The target is a SUI1 domain-containing protein from unclassified Gammaproteobacteria.

Target sequence: MAVYSTDLGRLCPDCHQPKADCVCGTQIKRIASDGVVRVHREIKGRSGKPVSIIRGLTLTPPALKQLCQRLKKSCGVGGSLNGSEILIQGDQREKILTILANEGIHALKGGG

Starting nanobody, numbered sequentially along the chain: QVQLQESGGGLVQAGDSLRLSCAASGRTSIIKTTGWFRQAPGKEREFVAGIVHKTGWTHYADFVKGRFTISRDNVKNTVYLQMNSLKPEDTAVYYCAASTGGVLSEDESEFKYWGQGTQVTVSS

Co-folded model of the target and the binder:
């Protein structure tokens, strides 16, 4: 009548949770939209300083907030979340696109 | 440095298929993305499809609507454009272009290396 599983149970190779509790789909789940994500560079309205703006994201609000925090930390700069758009200070487009790709979010280098 | 050579163009009828090839030679290891562009007479050159070499991610212009497929053979350093269900509106010179940046763009100014183009003509 033991209900506990063996400590050697198989784990999801991606999220390291037991197979029954795997949440990898939840991490990648997006709000239904086929829009293309783009990372733009803008200077307009700033003191001549570039910013990188991520548009077209269809993530849930908690996922957007976590992504924004990760981008700020990884790029070592300030940033903000405005609706579904993420602003990162500086021209960080290459680095942002690399980070997005590692999280399964493919995006284009937008015009700037 | 890097040379690109397109092939596979020609005259076909509406509804036919063609497969374009873009063979890269020279310092091919610096190429990180490849795109196909096209230019019809009297029109501006426009993006058709692109592929990121590292990840295999692909992106298509809206007018493609699932008719074209871009793919890459890493061993042969060749990028393909499979064009199905061709329409007279697809008549154009098709150009292969390559970028050393690791991110894909639809903007032709982001592509440093260009082939000479191959003509595709689709008769009604």
């Amino acid at each position: 009548m033991a209900v506990y599983s063996t400590d050697l149970g198989r784990l999801c190779p991606d999220c390291h949770q037991p197979k029954a509790d795997c949440v990898c789909g939840t991490q990648i789940k997006r709000i239904a939209s086929d829009g293309v994500v783009r990372v733009h560079r803008e200077i307009k309205g700033r003191s001549g300083k570039p910013v990188s703006i991520i548009r077209g994201l269809t993530l849930t609000p908690p996922a957007l907030k976590q992504l924004c925090q990760r981008l700020k930390k990884s790029c070592g700069v300030g940033g903000s979340l405005n609706g579904s758009e993420i602003l990162i200070q500086g021209d960080q487009r290459e680095k942002i696109l690399t980070i997005l790709a590692n999280e399964g979010i493919h995006a284009l280098k937008g015009g700037g | 440095q890097v040379q690109l050579q397109e092939s596979g163009g020609g005259l076909v009828q509406a509804g036919d298929s063609l497969r374009l090839s873009c063979a890269a030679s020279g310092r091919t290891s610096i190429i990180k993305t490849t795109g196909w562009f096209r230019q019809a007479p009297g029109k501006e050159r426009e993006f058709v499809a692109g592929i990121v070499h590292k990840t295999g991610w692909t992106h298509y212009a809206d007018f493609v609507k699932g008719r074209f497929t871009i793919s890459r053979d890493n061993v042969k350093n060749t990028v393909y454009l499979q064009m199905n269900s061709l329409k007279p509106e697809d008549t154009a010179v098709y150009y292969c272009a390559a970028s050393t940046g690791g991110v894909l763009s639809e903007d032709e100014s982001e592509f440093k290396y260009w082939g000479q183009g191959t003509q595709v003509t689709v008769s009604s």

All structures, and all verdicts on whether a change strengthens, weakens or maintains binding, come from computation rather than measurement.

Q: How does the starting design respond to the CDR3 mutations G102F and L104V?

A: The candidate ranks far lower, and the starting design remains the reference, the best so far. Binder Gly102 only grazes target Glu94, while binder Leu104 rests against target Leu108 and forms a backbone-to-backbone hydrogen bond with target Lys109. The candidate cannot be placed confidently. A bulky ring may crowd position 102, or the shorter valine may fit poorly at 104.

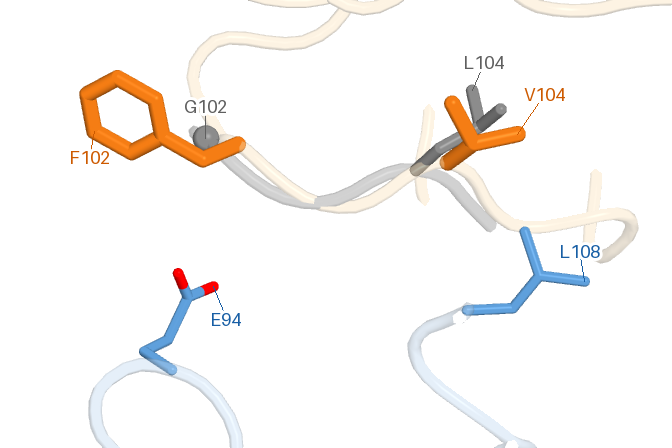
L104V and G102F overlaid on the reference pose near Glu94 and Leu108, with old side chains gray, new ones orange and target residues blue. Each close-up shows one of several predicted models, with close polar atoms joined by dashes; the discussion ignores those that don't recur across predictions.

Q: What does T100S do in CDR3?

A: It is predicted to be harmless, but brings no gain and is not kept. Neither threonine nor serine makes steady contact with the target, so the lost methyl group probably matters little.

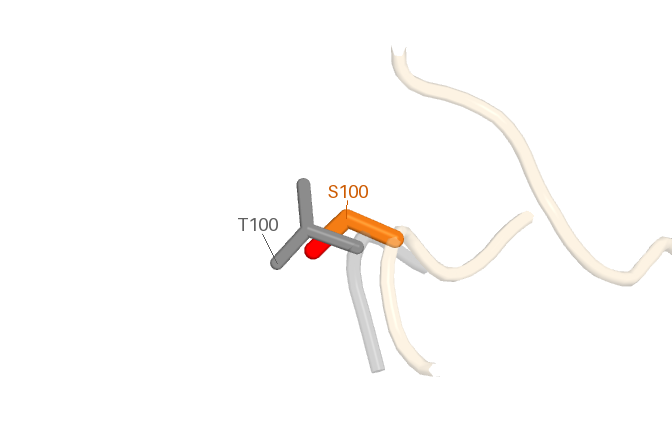
T100S, with no target residue close enough to draw.

Q: How do T34S, T55N, G102N and V103W fare together?

A: This candidate ranks higher and becomes the reference. In CDR3, Val103 lies against target Leu97 and Lys109; tryptophan keeps both and also reaches Glu94, on the same helix as Leu97. Binder residue 34 in CDR1 stays off the target, residue 55 in CDR2 still just brushes target His106, and Asn102 has no steady contact. The broad indole is the likeliest source of the gain, though it is not tested alone.

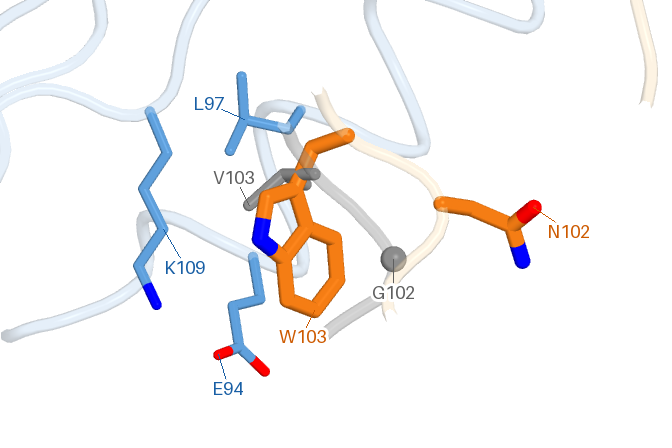
V103W and G102N with target Glu94, Leu97 and Lys109.

Q: Does K54R in CDR2 make a difference?

A: The ranking is essentially unchanged, and the reference stands. Lysine has no steady partner, and arginine only skims target Ala101. The positive charge is conserved and the position looks peripheral.

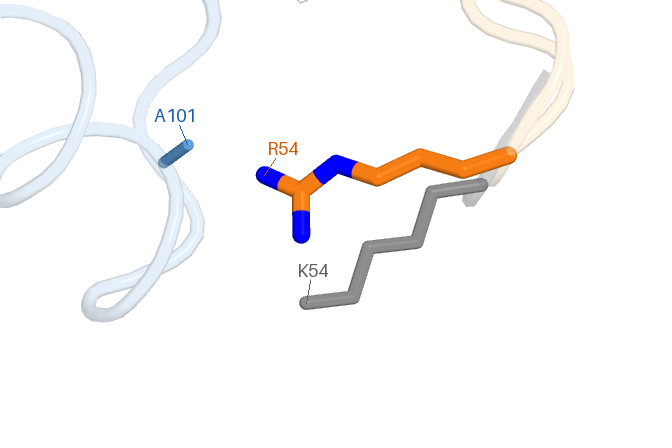
K54R beside target Ala101.

Q: What happens with N55Q, W57H, W103I and E110S?

A: The calculation strongly disfavors the set and finds no reliable binding pose. In the reference, binder Trp57 covers the target loop at His106, Ala107 and Leu108, binder Trp103 spans Glu94, Leu97 and Lys109, and binder Glu110 forms a salt bridge with Lys109. Shrinking both tryptophans while removing that charge probably costs more than altering the marginal Asn55.

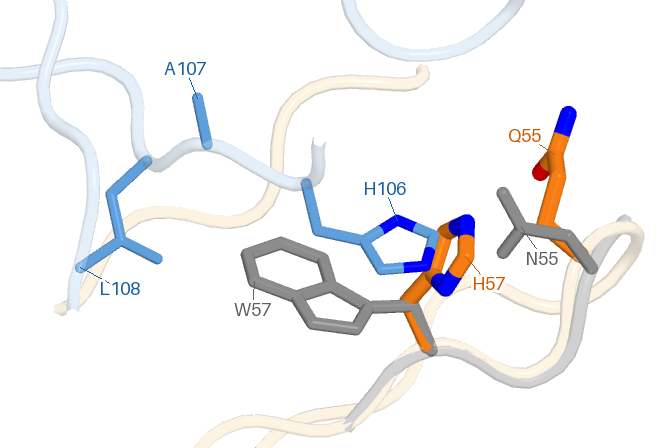
W57H and N55Q overlaid on the reference pose near target His106, Ala107 and Leu108.

Q: What is the effect of W103K with L104W?

A: The pair is predicted to diminish binding greatly, leaving the pose uncertain. Lysine replaces the ring lying on target Leu97 and could bring a positive charge near target Lys109. Tryptophan at 104 may be too large to sit on target Leu108 while preserving the backbone hydrogen bond. Either could be responsible.

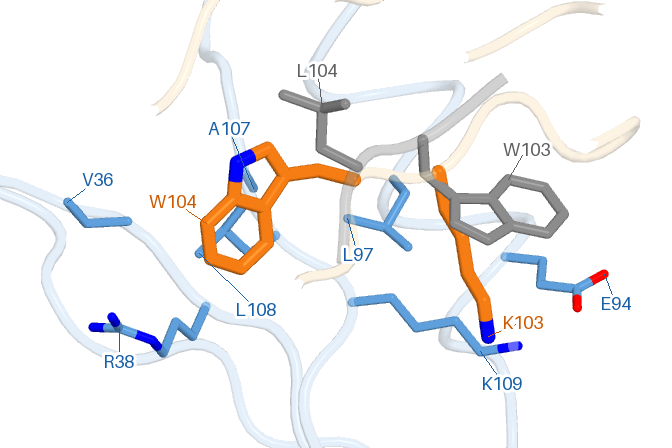
L104W and W103K overlaid on the reference pose, with target residues including Arg38, Leu97, Leu108 and Lys109.

Q: How does W57F combined with W103V compare with the reference?

A: It is far inferior by the score, and no dependable pose emerges. Valine at 103 is a return to the starting residue, which does allow a pose there. That casts suspicion on Phe57, whose smaller ring may cover target His106 to Leu108 less well, but the two effects are not separated.

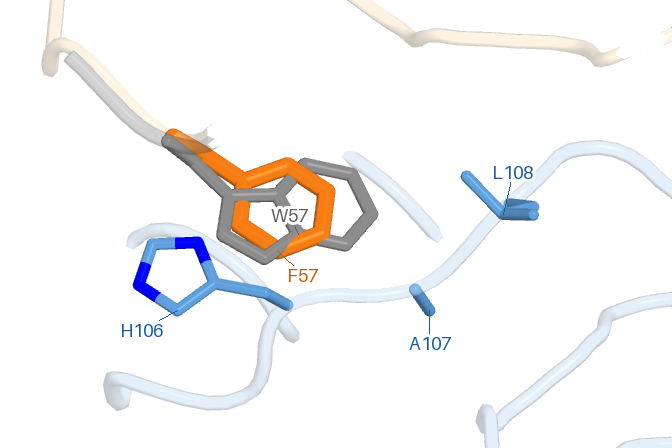
W57F with target His106, Ala107 and Leu108.

Q: What comes of G101V and E110D, both in CDR3?

A: They are predicted to boost binding greatly, and both pass into the new reference. Binder residue 101 has no steady target contact before or after. Asp110 retains the packing and salt bridge with target Lys109, although it now sits near the like charge of target Glu94.

Elsewhere, hydrogen bonds appear from binder Asn102 to target Asn102 and from binder Trp103 to target Thr98, while binder His59 leaves target Val36. Valine may stiffen CDR3, or the shorter acid may reseat it against the helix; neither can be credited alone.

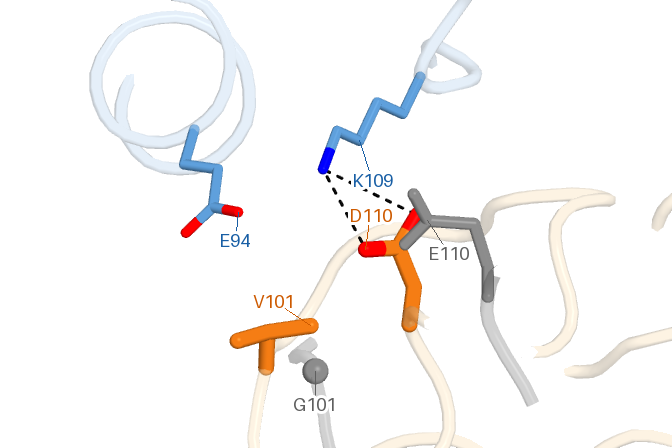
E110D and G101V with target Glu94 and Lys109.

Q: Where do N102K and S105N leave the design?

A: Far lower in the ranking, so neither is adopted. Binder Lys102 still hydrogen-bonds to target Asn102, and Asn105 packs against target Lys109, which serine only grazes. However, the bond from binder Trp103 to target Thr98 disappears. That suggests a disturbed CDR3, though the contacts do not fully explain so large a drop.

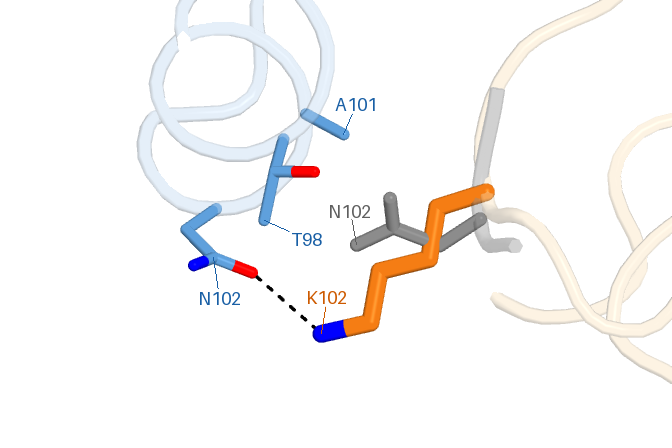
N102K with target Thr98, Ala101 and Asn102.

Q: And if the same positions receive N102G and S105P?

A: These are predicted to be very harmful, and the binder has no well-defined placement. Glycine lacks the side chain to hydrogen-bond with target Asn102. Proline restricts the backbone right beside binder Leu104, and so might upset its pairing with target Lys109.

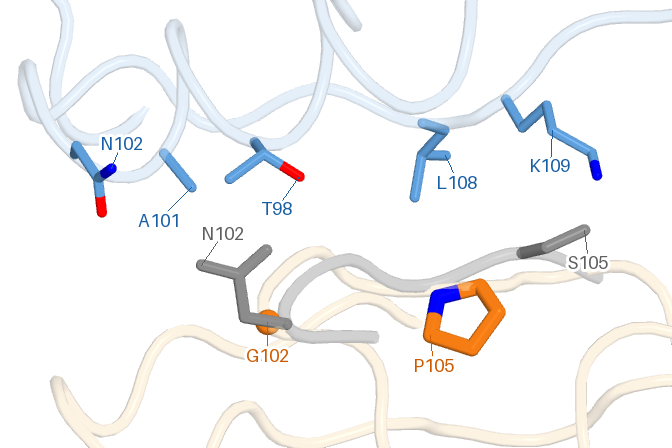
N102G and S105P with target Thr98, Ala101, Asn102, Leu108 and Lys109.

Q: What follows from N55T, H59E, N102Y and E106R?

A: The candidate ranks much lower, with no trustworthy pose. Binder His59 and Glu106 both lean on target Leu108, and the mutations put an acid at the first and reverse the charge of the second. Arginine might also be repelled by target Arg38, the strand residue that pairs with Glu106 in the starting design. Tyrosine replaces the compact amide bonded to target Asn102, while N55T merely restores a starting residue. No single cause can be assigned.

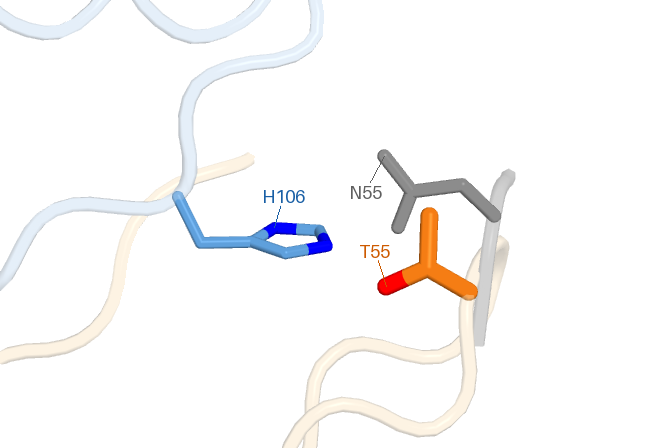
N55T beside target His106.

Q: How are W57F and L104Y judged?

A: Both together are heavily disfavored by the calculation, which settles on no confident arrangement. Binder Trp57 lies on target His106 and Ala107, and binder Leu104 holds target Lys109 through its backbone. Tyrosine could make the same bond in principle, but its bulk may push the chains apart, and the smaller ring at 57 may add to the loss.

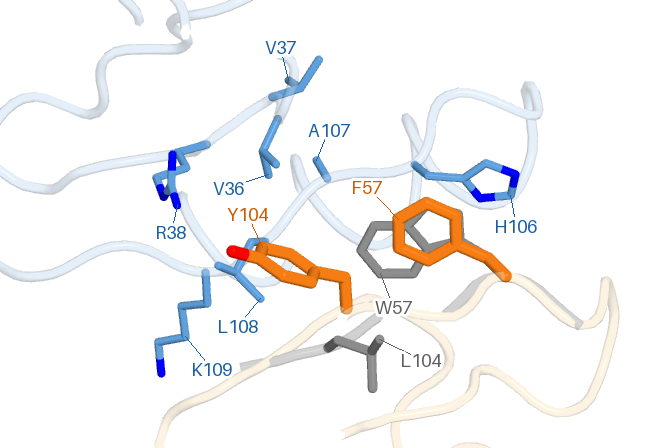
L104Y and W57F overlaid on the reference pose near target Val36 to Arg38 and His106 to Lys109.

Q: What about W57F paired with N102G?

A: This candidate is much inferior by the score. Phe57 keeps target His106 but loses Ala107. Gly102 gives up the hydrogen bond to target Asn102 and only brushes Ala101, and binder Glu106 comes off target Leu108. The grip appears to loosen on both the loop and the helix.

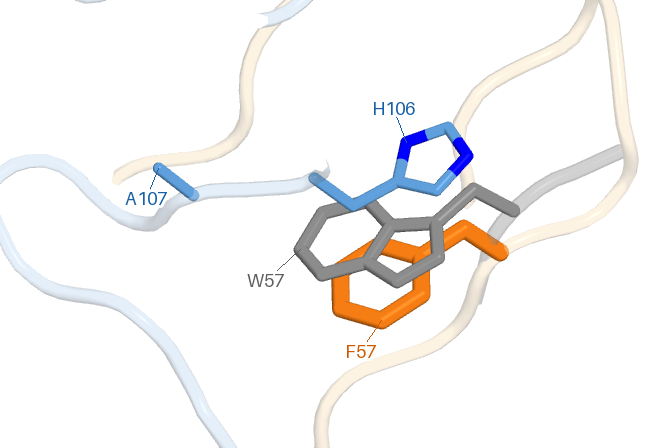
W57F with target His106 and Ala107.

Q: What results from W57N, N102I, L104I and D110S?

A: Predicted binding falls sharply, and the pose is unresolved. The candidate removes the ring over target His106, the amide facing target Asn102 and the charge paired with target Lys109. It also puts a beta-branched side chain at the backbone link made by binder residue 104. Any of these could contribute.

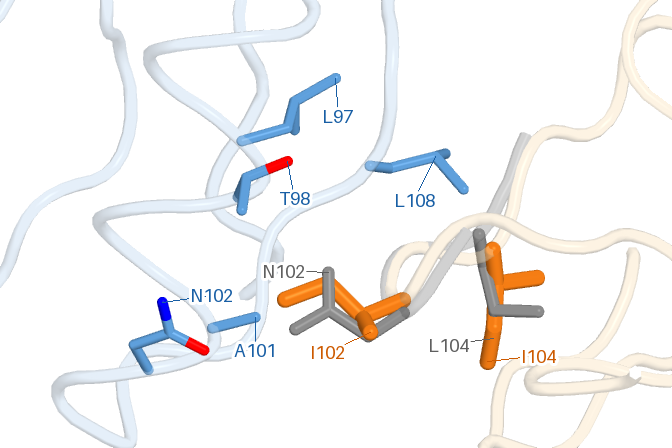
N102I and L104I overlaid on the reference pose near target Leu97, Thr98, Ala101, Asn102 and Leu108.

Q: What does W103S do on its own?

A: It ranks far lower. Serine still touches target Leu97 and hydrogen-bonds to Glu94, but loses tryptophan's packing on Glu94 and Lys109 and its bond to Thr98. The bond between the two Asn102 residues also goes, as does the packing of binder Asp110 on target Lys109.

Binder His59 and Leu104 regain target Val36 and Leu108, respectively, without rescuing the result. This single mutation shows that Trp103 matters to the prediction, probably because its ring bridges the target's helix and loop.

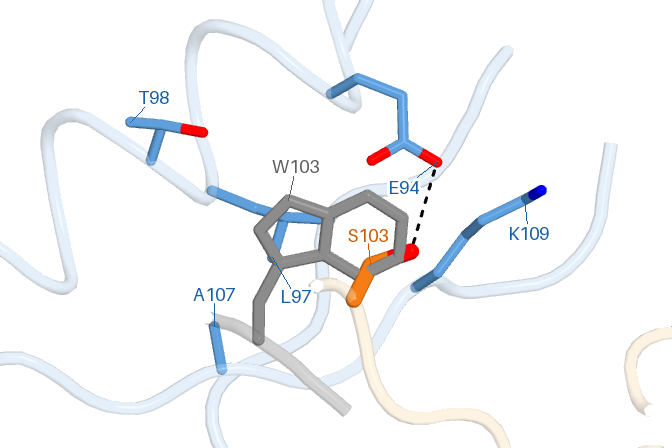
W103S with target Glu94, Leu97, Thr98, Ala107 and Lys109.

Q: How do W57Y and D110Q perform?

A: They are predicted to be severely harmful, with no convincing pose. Tyrosine is aromatic but offers target His106 and Ala107 less surface than tryptophan. Neutral glutamine would ease any repulsion from target Glu94, but cannot form the salt bridge with target Lys109. Which loss dominates is unclear.

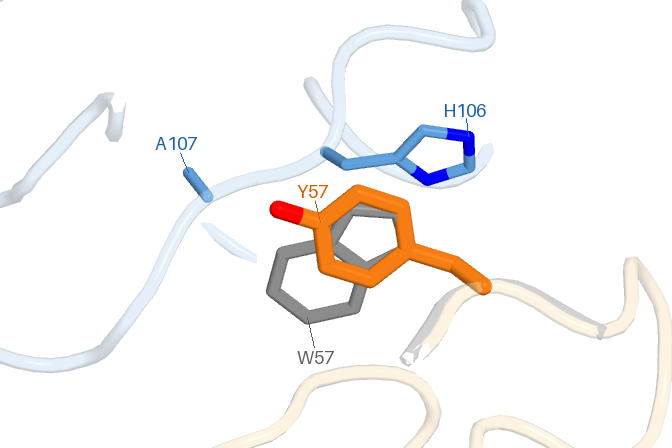
W57Y overlaid on the reference pose near target His106 and Ala107.

Q: What does N55M do in CDR2?

A: It is predicted to be helpful and is carried forward. Asn55 only grazes target His106, and methionine has no steady target contact. Nearby, however, binder Trp57 gains target Ala101, Gly104 and Ile105, while binder Glu106 loses Leu108. The benefit seems indirect: methionine may help the indole settle where the target's helix runs into its loop.

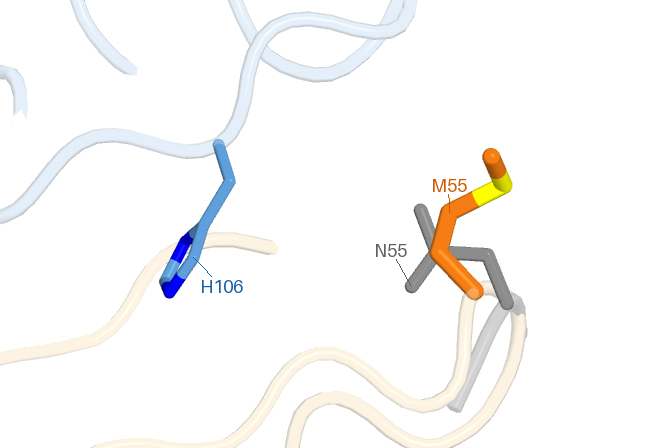
N55M beside target His106.

This last candidate is the best overall and ranks far above the start, with a confidently predicted interface. It carries T34S, T55M, G101V, G102N, V103W and E110D.

Final sequence: QVQLQESGGGLVQAGDSLRLSCAASGRTSIIKTSGWFRQAPGKEREFVAGIVHKMGWTHYADFVKGRFTISRDNVKNTVYLQMNSLKPEDTAVYYCAASTVNWLSEDESDFKYWGQGTQVTVSS

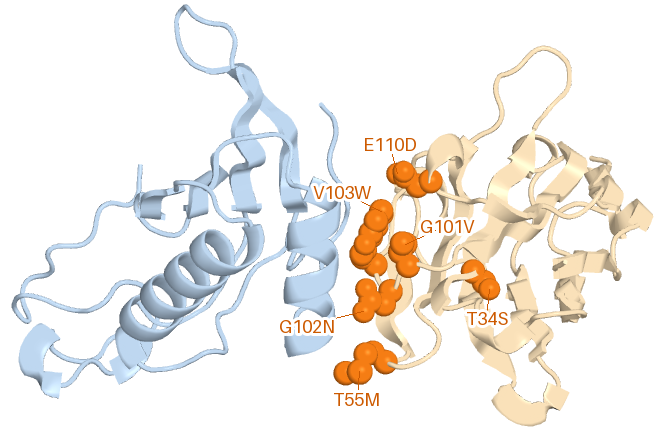
The final complex, with the target pale blue, the binder pale orange and side chains that differ from the start as orange spheres.

The predictions favor a binder that holds both the target's helix, from Glu94 to Asn102, and the loop that follows it. Two tryptophans do much of the covering. Binder Trp103 packs against Glu94, Leu97, Thr98 and Lys109 and hydrogen-bonds to Thr98, while binder Trp57 covers Ala101 and Gly104 to His106.

Around them, the favored design has a compact amide at 102 bonded to target Asn102, a backbone bond from Thr58 to target His106, and His59 resting on target Leu108. Leucine at 104 also lies on Leu108 and pairs its backbone with Lys109, whose charge is met by an acid at 110. Methionine at 55 is favored without steady contact of its own, and Val101 arrives together with Asp110 in a large predicted gain. Positions 54 and 100 tolerate conservative swaps.

The calculations argue against shrinking either tryptophan, replacing Leu104 with an aromatic or beta-branched residue, exchanging Asn102 or Ser105, or neutralizing position 110. Only the warning about Trp103 rests on a single mutation; the others are inferred from combinations.